# Mutating a minibinder against a bacterial aldehyde-activating protein

The target was a bacterial aldehyde-activating protein.

Target sequence: MQRTLGTSPTLTLVPGVDTDWEGRKLHIRRRRRGCVSKGFRVDSLATGQCLCGAVTFRISGEFESFFLCHCTRCRKDSGSAHSANLFSSTAKITWLSGEANIRTFRLSGSRHVKCFCTICGSALPFSQPDDGVLVVPAGSLDGALGRRPDAHICFSVRADWDDDLASLSRFDEFPA

Starting binder sequence: MTEAERLYERLAEFLNGEDLEELAKYEVDSEEFVIAMIAYAMRKIQDTEDDEAYRELVEIKKALLRLFGAMKQ

A model of the two together, with the target as the first chain:
Amino acid sequence: MQRTLGTSPTLTLVPGVDTDWEGRKLHIRRRRRGCVSKGFRVDSLATGQCLCGAVTFRISGEFESFFLCHCTRCRKDSGSAHSANLFSSTAKITWLSGEANIRTFRLSGSRHVKCFCTICGSALPFSQPDDGVLVVPAGSLDGALGRRPDAHICFSVRADWDDDLASLSRFDEFPA
Amino acid sequence: MTEAERLYERLAEFLNGEDLEELAKYEVDSEEFVIAMIAYAMRKIQDTEDDEAYRELVEIKKALLRLFGAMKQ
């Protein structure tokens, strides 16, 4: 039971704080959410896995975007309020184990694709057909991502229970 | 013309008047404009049956993703 609040001993990312650099110069635009930095440079190698651990993978390269999509297909796909995917036209995935347990589903009459572990059902990364853009479920990655979503998209069709989630009570552990 | 404007012109051929009006609310050089175009391209791709239209939309989406990634520098 043990998640101690607040005092994360090591959290402190000091990203925007000038963690330097590959170069400061890149901070041209600034400050909003586009602050970049090297926080992700080490993360040009990221690892991940499905819920049961049977499928493991590594991703090298950089992500171009991170979106929370609230459309109906994404809600049915994820079973939740939205999908949370990172996108890259240049990153590469390497499957480290369990590749035989990967299944890809394409919705008939649509170009929607879902990739998942056949043992536990967890969503897994996939390359989109025809263009090779890598799509990575954010929750499939291990460790701290070092990056925040860039936007909600399709927000007008979000589920009615998705409103005002930030106003709900927050517990550091499960309520007793 | 900027790269965002060139991509808008290519994407606009696939969008209806309501979508175009919504996109016109954004500033052309903004990240929000590029994000909106990505979202419309993704949605249009899902419903497009014509192979030539699909392939053009896919190329537009890829270019928009690259443009957005560069803007986040």

Nothing was measured at the bench, and all the structures and effects on binding described here were computed predictions.

## E31F

The first mutation put an aromatic ring in place of the binder's E31, a helix 3 glutamate with no consistent target contact. The mutant was predicted to bind far worse than the starting design and could not be placed reliably on the target. No lost contact explained this.

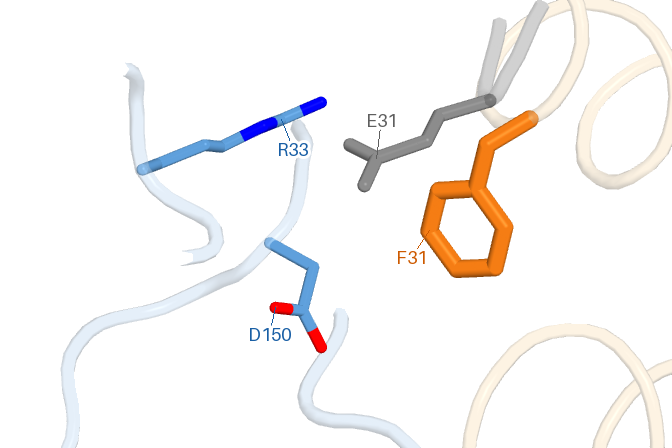
E31F overlaid on the earlier pose near target R33 and D150, with the old side chain gray, the new one orange and target residues blue. Here and below, any dashes link polar atoms that lie close in one sampled model; the text follows the consensus of the predictions, so the two can differ.

## R43A

R43, also in the binder's helix 3 and without a regular partner on the target, was trimmed to alanine. Predicted binding hardly changed, and the starting design was kept. A43 made no lasting contact either, although the binder shifted and its K62 met target S89. The arginine appeared dispensable.

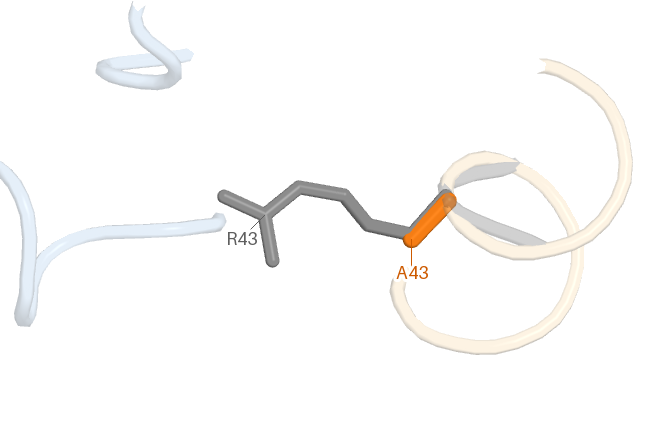
R43A, with no target residue near enough to draw.

## I35W + M42I + G69K

In the binder's helix 3, I35 lay against target F67 and A151, and M42 against target F87; in helix 4, G69 grazed target E64. Replacing all three gave a mutant predicted to bind far worse, with no dependable binding mode. The bulky tryptophan or the branched isoleucine may have fitted the hydrophobic surface poorly, but neither effect could be separated from that of the lysine.

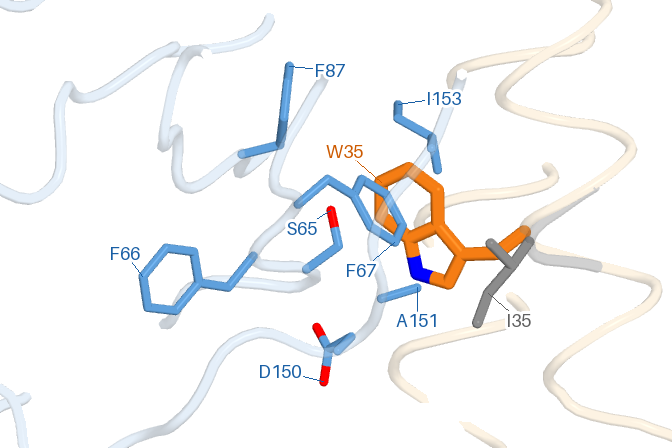
I35W overlaid on the earlier pose, among target residues including F67, F87, A151 and I153.

## Q46E

The binder's Q46, in helix 3, rested against target R73 and H112 and hydrogen-bonded to S110 and the backbone of H112. With glutamate there, the mutant was predicted to bind far better and became the best design so far.

E46 formed a salt bridge with target R73, a hydrogen bond to H112, and hydrogen bonds from its backbone to S110 and the backbone of R111. As the binder shifted, its E49 backbone also bonded to target R111, its K61 reached target V133 and its L65 reached target E64. Binder Y54 and K62 let go of target D130 and D131, respectively. Glutamate has nearly the shape of glutamine, so the likely advantage was a negative charge beside the arginine with no added bulk.

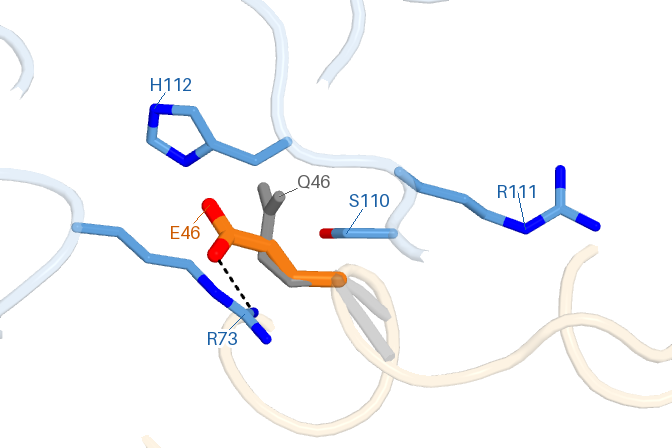
Q46E with target R73, S110, R111 and H112.

## E21M + I45W + Y54E

With Q46E carried forward, three more binder residues changed. E21 in helix 2 had no stable contact, and I45 in helix 3 brushed target R111. Y54 in helix 4 leaned on target R111 and hydrogen-bonded to Q128 and the backbone of P129. The combination was predicted to bind worse than the best design so far.

M21 found target W21, W45 lay against target R111 and Q128, and E54 formed a salt bridge with R111. However, E54 also sat near the like-charged target D130, and the binder's E49 and D51 lost their bonds to R111. Repulsion and a disturbed polar network may have outweighed the additions.

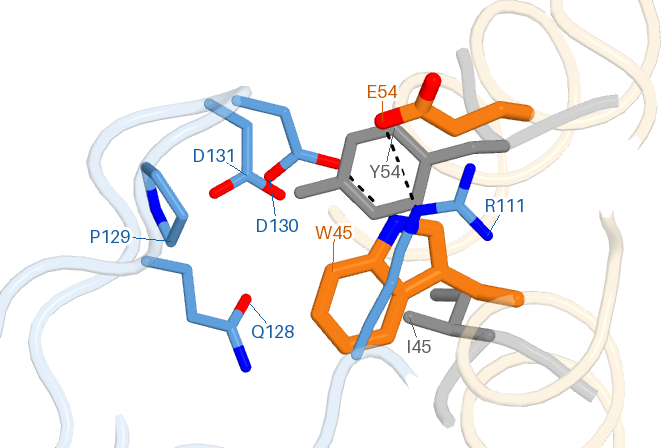
Y54E and I45W with target R111, Q128, P129, D130 and D131.

## E49Q

E49, in the binder's loop between helices 3 and 4, hydrogen-bonded through its backbone to target R111. Swapping its acid for an amide was predicted to make binding worse. The pose moved, that bond disappeared, and Q49 bonded to the backbone of target G109 instead. Although E49 had formed no salt bridge, its charge may have helped hold the loop near the arginine.

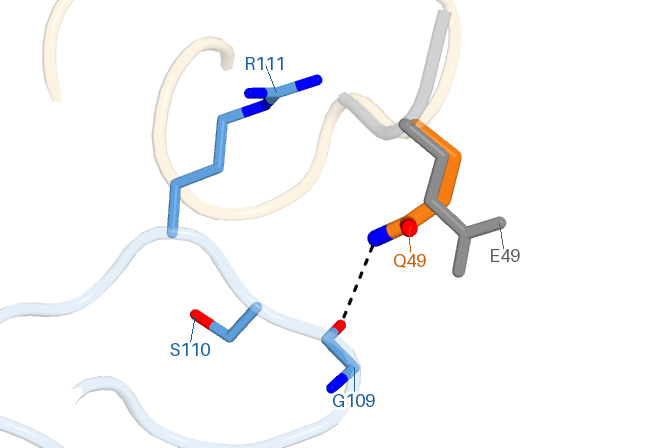
E49Q with target G109, S110 and R111.

## E27Y + E46G + D47W

This mutant replaced the binder's E27, a loop residue without a persistent contact, along with E46 and D47, the helix 3 acids paired with target R73. It was predicted to bind far worse, and no credible complex emerged. Losing both salt bridges was a plausible cause, though glycine could also have loosened the helix and the new aromatic rings were not tested separately.

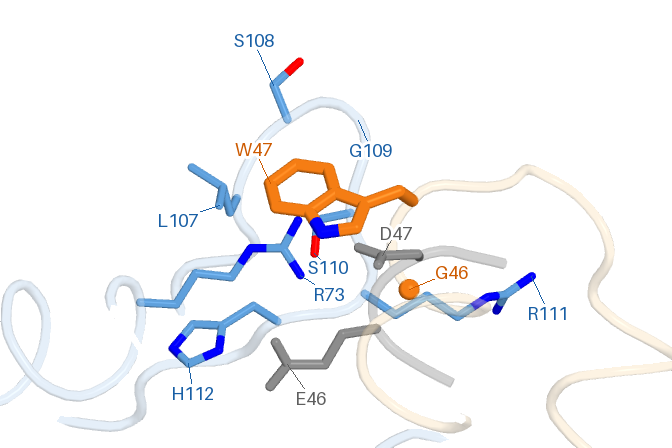
D47W and E46G overlaid on the earlier pose, with target R73 and the stretch from L107 to H112.

## E49Y

Tyrosine next replaced the binder's loop residue E49, whose backbone bonded to target R111. The prediction was for far worse binding. Y49 lay against target G109 and hydrogen-bonded to its backbone, while the shifted binder lost the contact between its K61 and target V133. Both neutral replacements had thus traded R111 for G109, suggesting that the acid favored a better loop position. The ring's bulk may have added to the cost.

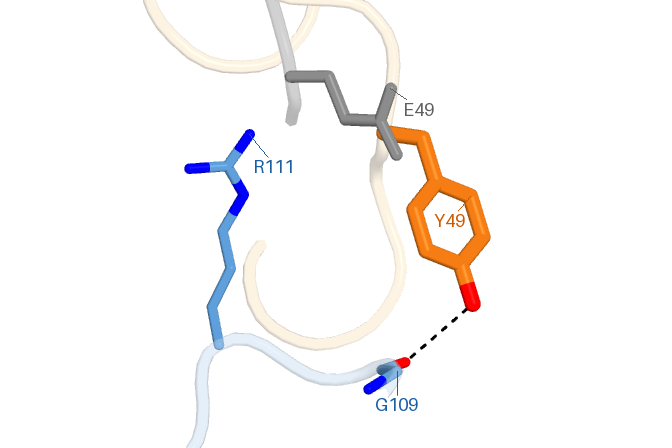
E49Y with target G109 and R111.

## K25R

K25, in the binder's helix 2, had no sustained contact with the target and was exchanged for arginine. This mutant was predicted to bind about as well as the best design so far and was not kept. Despite a shift in pose, R25 found no partner either, as might be expected of a conservative change outside the interface.

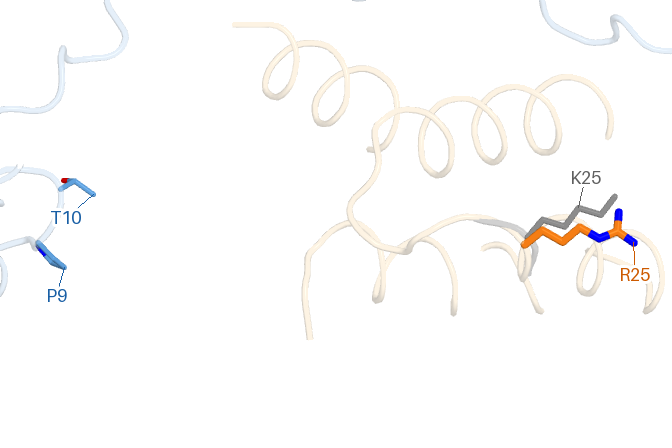
K25R with target P9 and T10.

## E46Q + Y54V + G69A

Binder E46, the partner of target R73, reverted to glutamine. Y54, which touched target R111, Q128 and P129, shrank to valine, and G69, just within reach of target E64, gained a methyl group. Together the mutations were predicted to worsen binding.

Q46 made a hydrogen bond to R73 in place of the salt bridge and lacked the backbone bonds to target S110 and R111. V54 touched target R111 and D130 without the tyrosine's hydrogen bonds, and A69 settled against E64. Given the earlier result for Q46E alone, the reversion probably contributed to the loss.

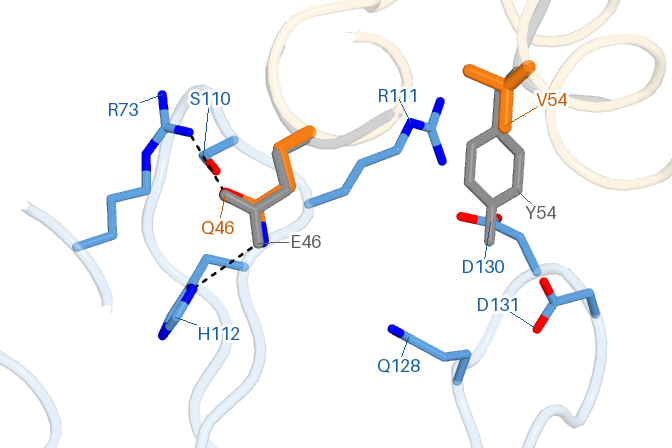
E46Q and Y54V with target residues including R73, R111, H112, Q128 and D130.

## K25F + K62Y + R66N

Three positive charges were removed from the binder: the unengaged K25 in helix 2, and K62 and R66 in helix 4. K62 had rested on target V133, while R66 skimmed target E64, S89 and T90. The result was a mutant predicted to bind far worse.

Y62 covered target S89, D131 and V133, N66 hydrogen-bonded to S89, and F25 reached target R3. Meanwhile the binder moved, parting its K61 from V133 and its L65 from E64. Losing positive charge near the target's acids may have hurt, but the contacts alone did not explain so large a drop.

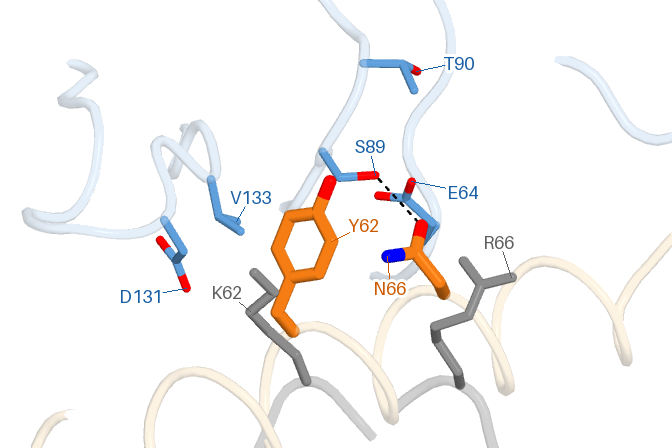
K62Y and R66N with target E64, S89, T90, D131 and V133.

## V58I + K61M + K62R

Along the binder's helix 4, V58 touched target D131, K61 formed a salt bridge with that aspartate, and both K61 and K62 lay against target V133. The triple mutant was predicted to bind better and took over as the best design so far.

I58 now fitted against target Q128 and G132, and R62 hydrogen-bonded to the backbones of target S89 and D131. M61 gave up the salt bridge and only brushed target F87 and V133. In the adjusted pose, binder M42 also reached target I153, and Y54 pressed against target P129. A larger aliphatic group at 58 and an arginine bridging two target loops may have more than repaid the lost ion pair, although no mutation was tested alone.

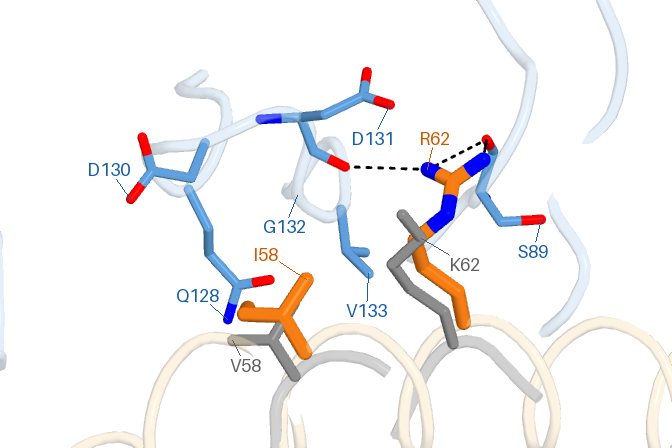
K62R and V58I with target S89, Q128 and D130 through V133.

## E27P

On this new background, proline replaced the binder's E27, a loop residue with no regular target contact. Binding was predicted to stay about the same, and the mutation was dropped. P27 remained unengaged, and the loop apparently tolerated a more restricted backbone.

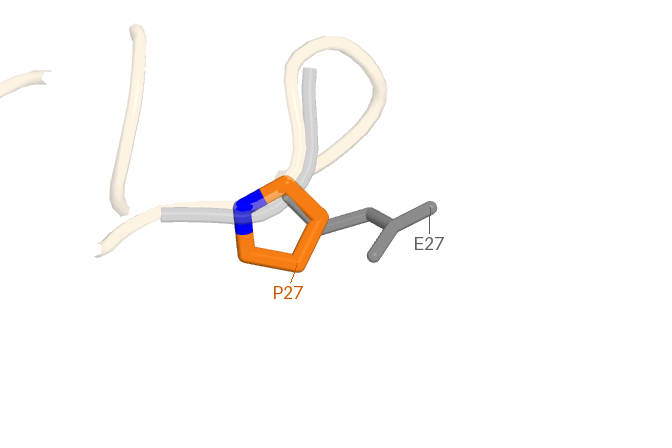
E27P, with no target residue within drawing distance.

## G69A

The binder's G69, in glancing contact with target E64 from helix 4, was now changed to alanine on its own. The mutant was predicted to bind much as before, so glycine stayed. The methyl group rested on E64, but so small a contact with a polar residue probably offered little.

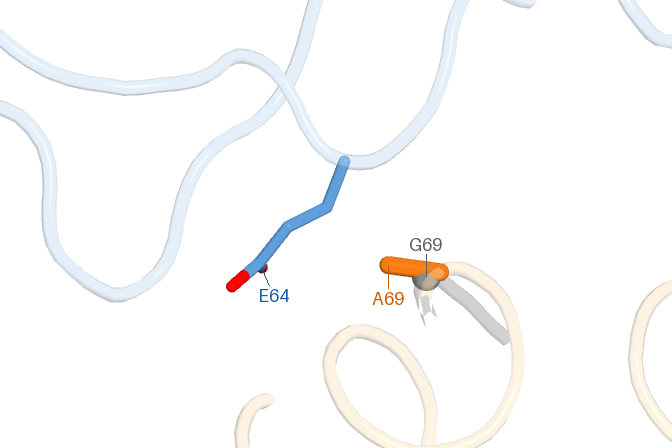
G69A with target E64.

## T48M

T48, in the binder's loop after helix 3, hydrogen-bonded through its backbone to target R111. Methionine left predicted binding essentially unchanged and was not adopted. M48 made the same bond, and binder M61 settled onto target V133. Because position 48 worked through its main chain, the side-chain swap probably mattered little.

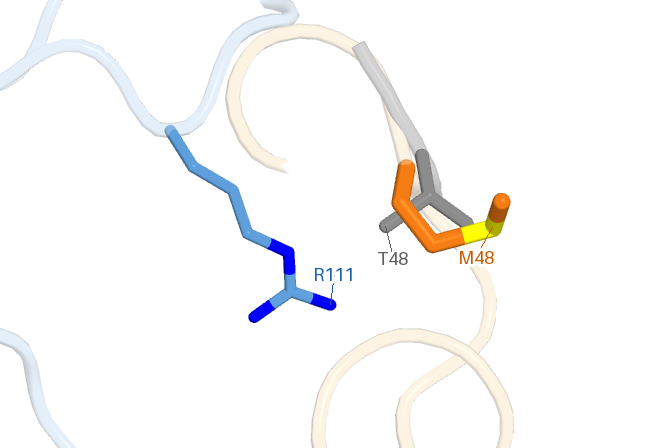
T48M with target R111.

## M42V + D50Y + G69K

The binder's M42 reached from helix 3 to target F87 and I153, while D50 in the loop and G69 in helix 4 only skimmed target R111 and E64, respectively. With all three replaced, the design was predicted to bind worse.

V42 lost both hydrophobic contacts, and Y50 remained marginal. K69 lay against E64 and formed a salt bridge with target E62, and the shifted binder's Y8 met target R3. Valine was probably too short to replace methionine. Both mutants that altered M42 also carried G69K, however, so the blame remained uncertain.

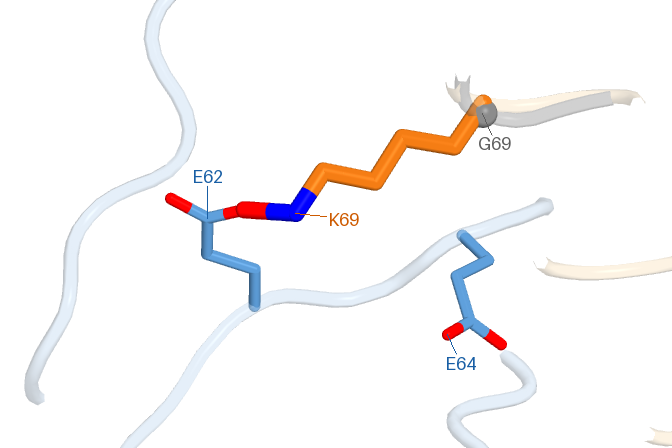
G69K with target E62 and E64.

## The final design and what the target favored

The best design overall carried Q46E + V58I + K61M + K62R. It was predicted to bind far better than the starting design, with a confidently modelled interface.

Final binder sequence: MTEAERLYERLAEFLNGEDLEELAKYEVDSEEFVIAMIAYAMRKIEDTEDDEAYRELIEIMRALLRLFGAMKQ

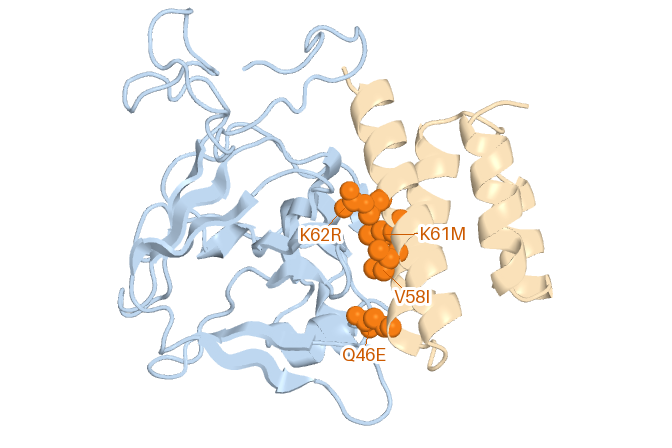
The final complex, with the target pale blue, the binder pale orange and the mutated side chains as orange spheres.

The predictions favored acidic binder residues facing target R73 and R111. Glutamate at 46 had the clearest support, sharing R73 with D47. R111 was held by the binder's D51, the ring of Y54 and the backbones of 46, 48 and 49, with glutamate preferred at 49.

The modelled hydrophobic interface set binder I35, I38, A39, M42 and L65 against target F67, F87, V133, A151 and I153. In helix 4, isoleucine at 58, methionine at 61 and arginine at 62 were favored as a set, while binder F68 touched target S65 and D150, and K72 paired with D150.

The predictions argued against neutral residues at binder positions 46 and 49, and against phenylalanine at 31. Less certainly, because the mutations came in groups, they disfavored extra bulk at 35, short branched side chains at 42, an acid at 54 beside target D130, and removing the positive charges at 62 and 66. Extra contacts did not by themselves improve predicted binding, particularly when they came at the expense of the network around the target's two arginines.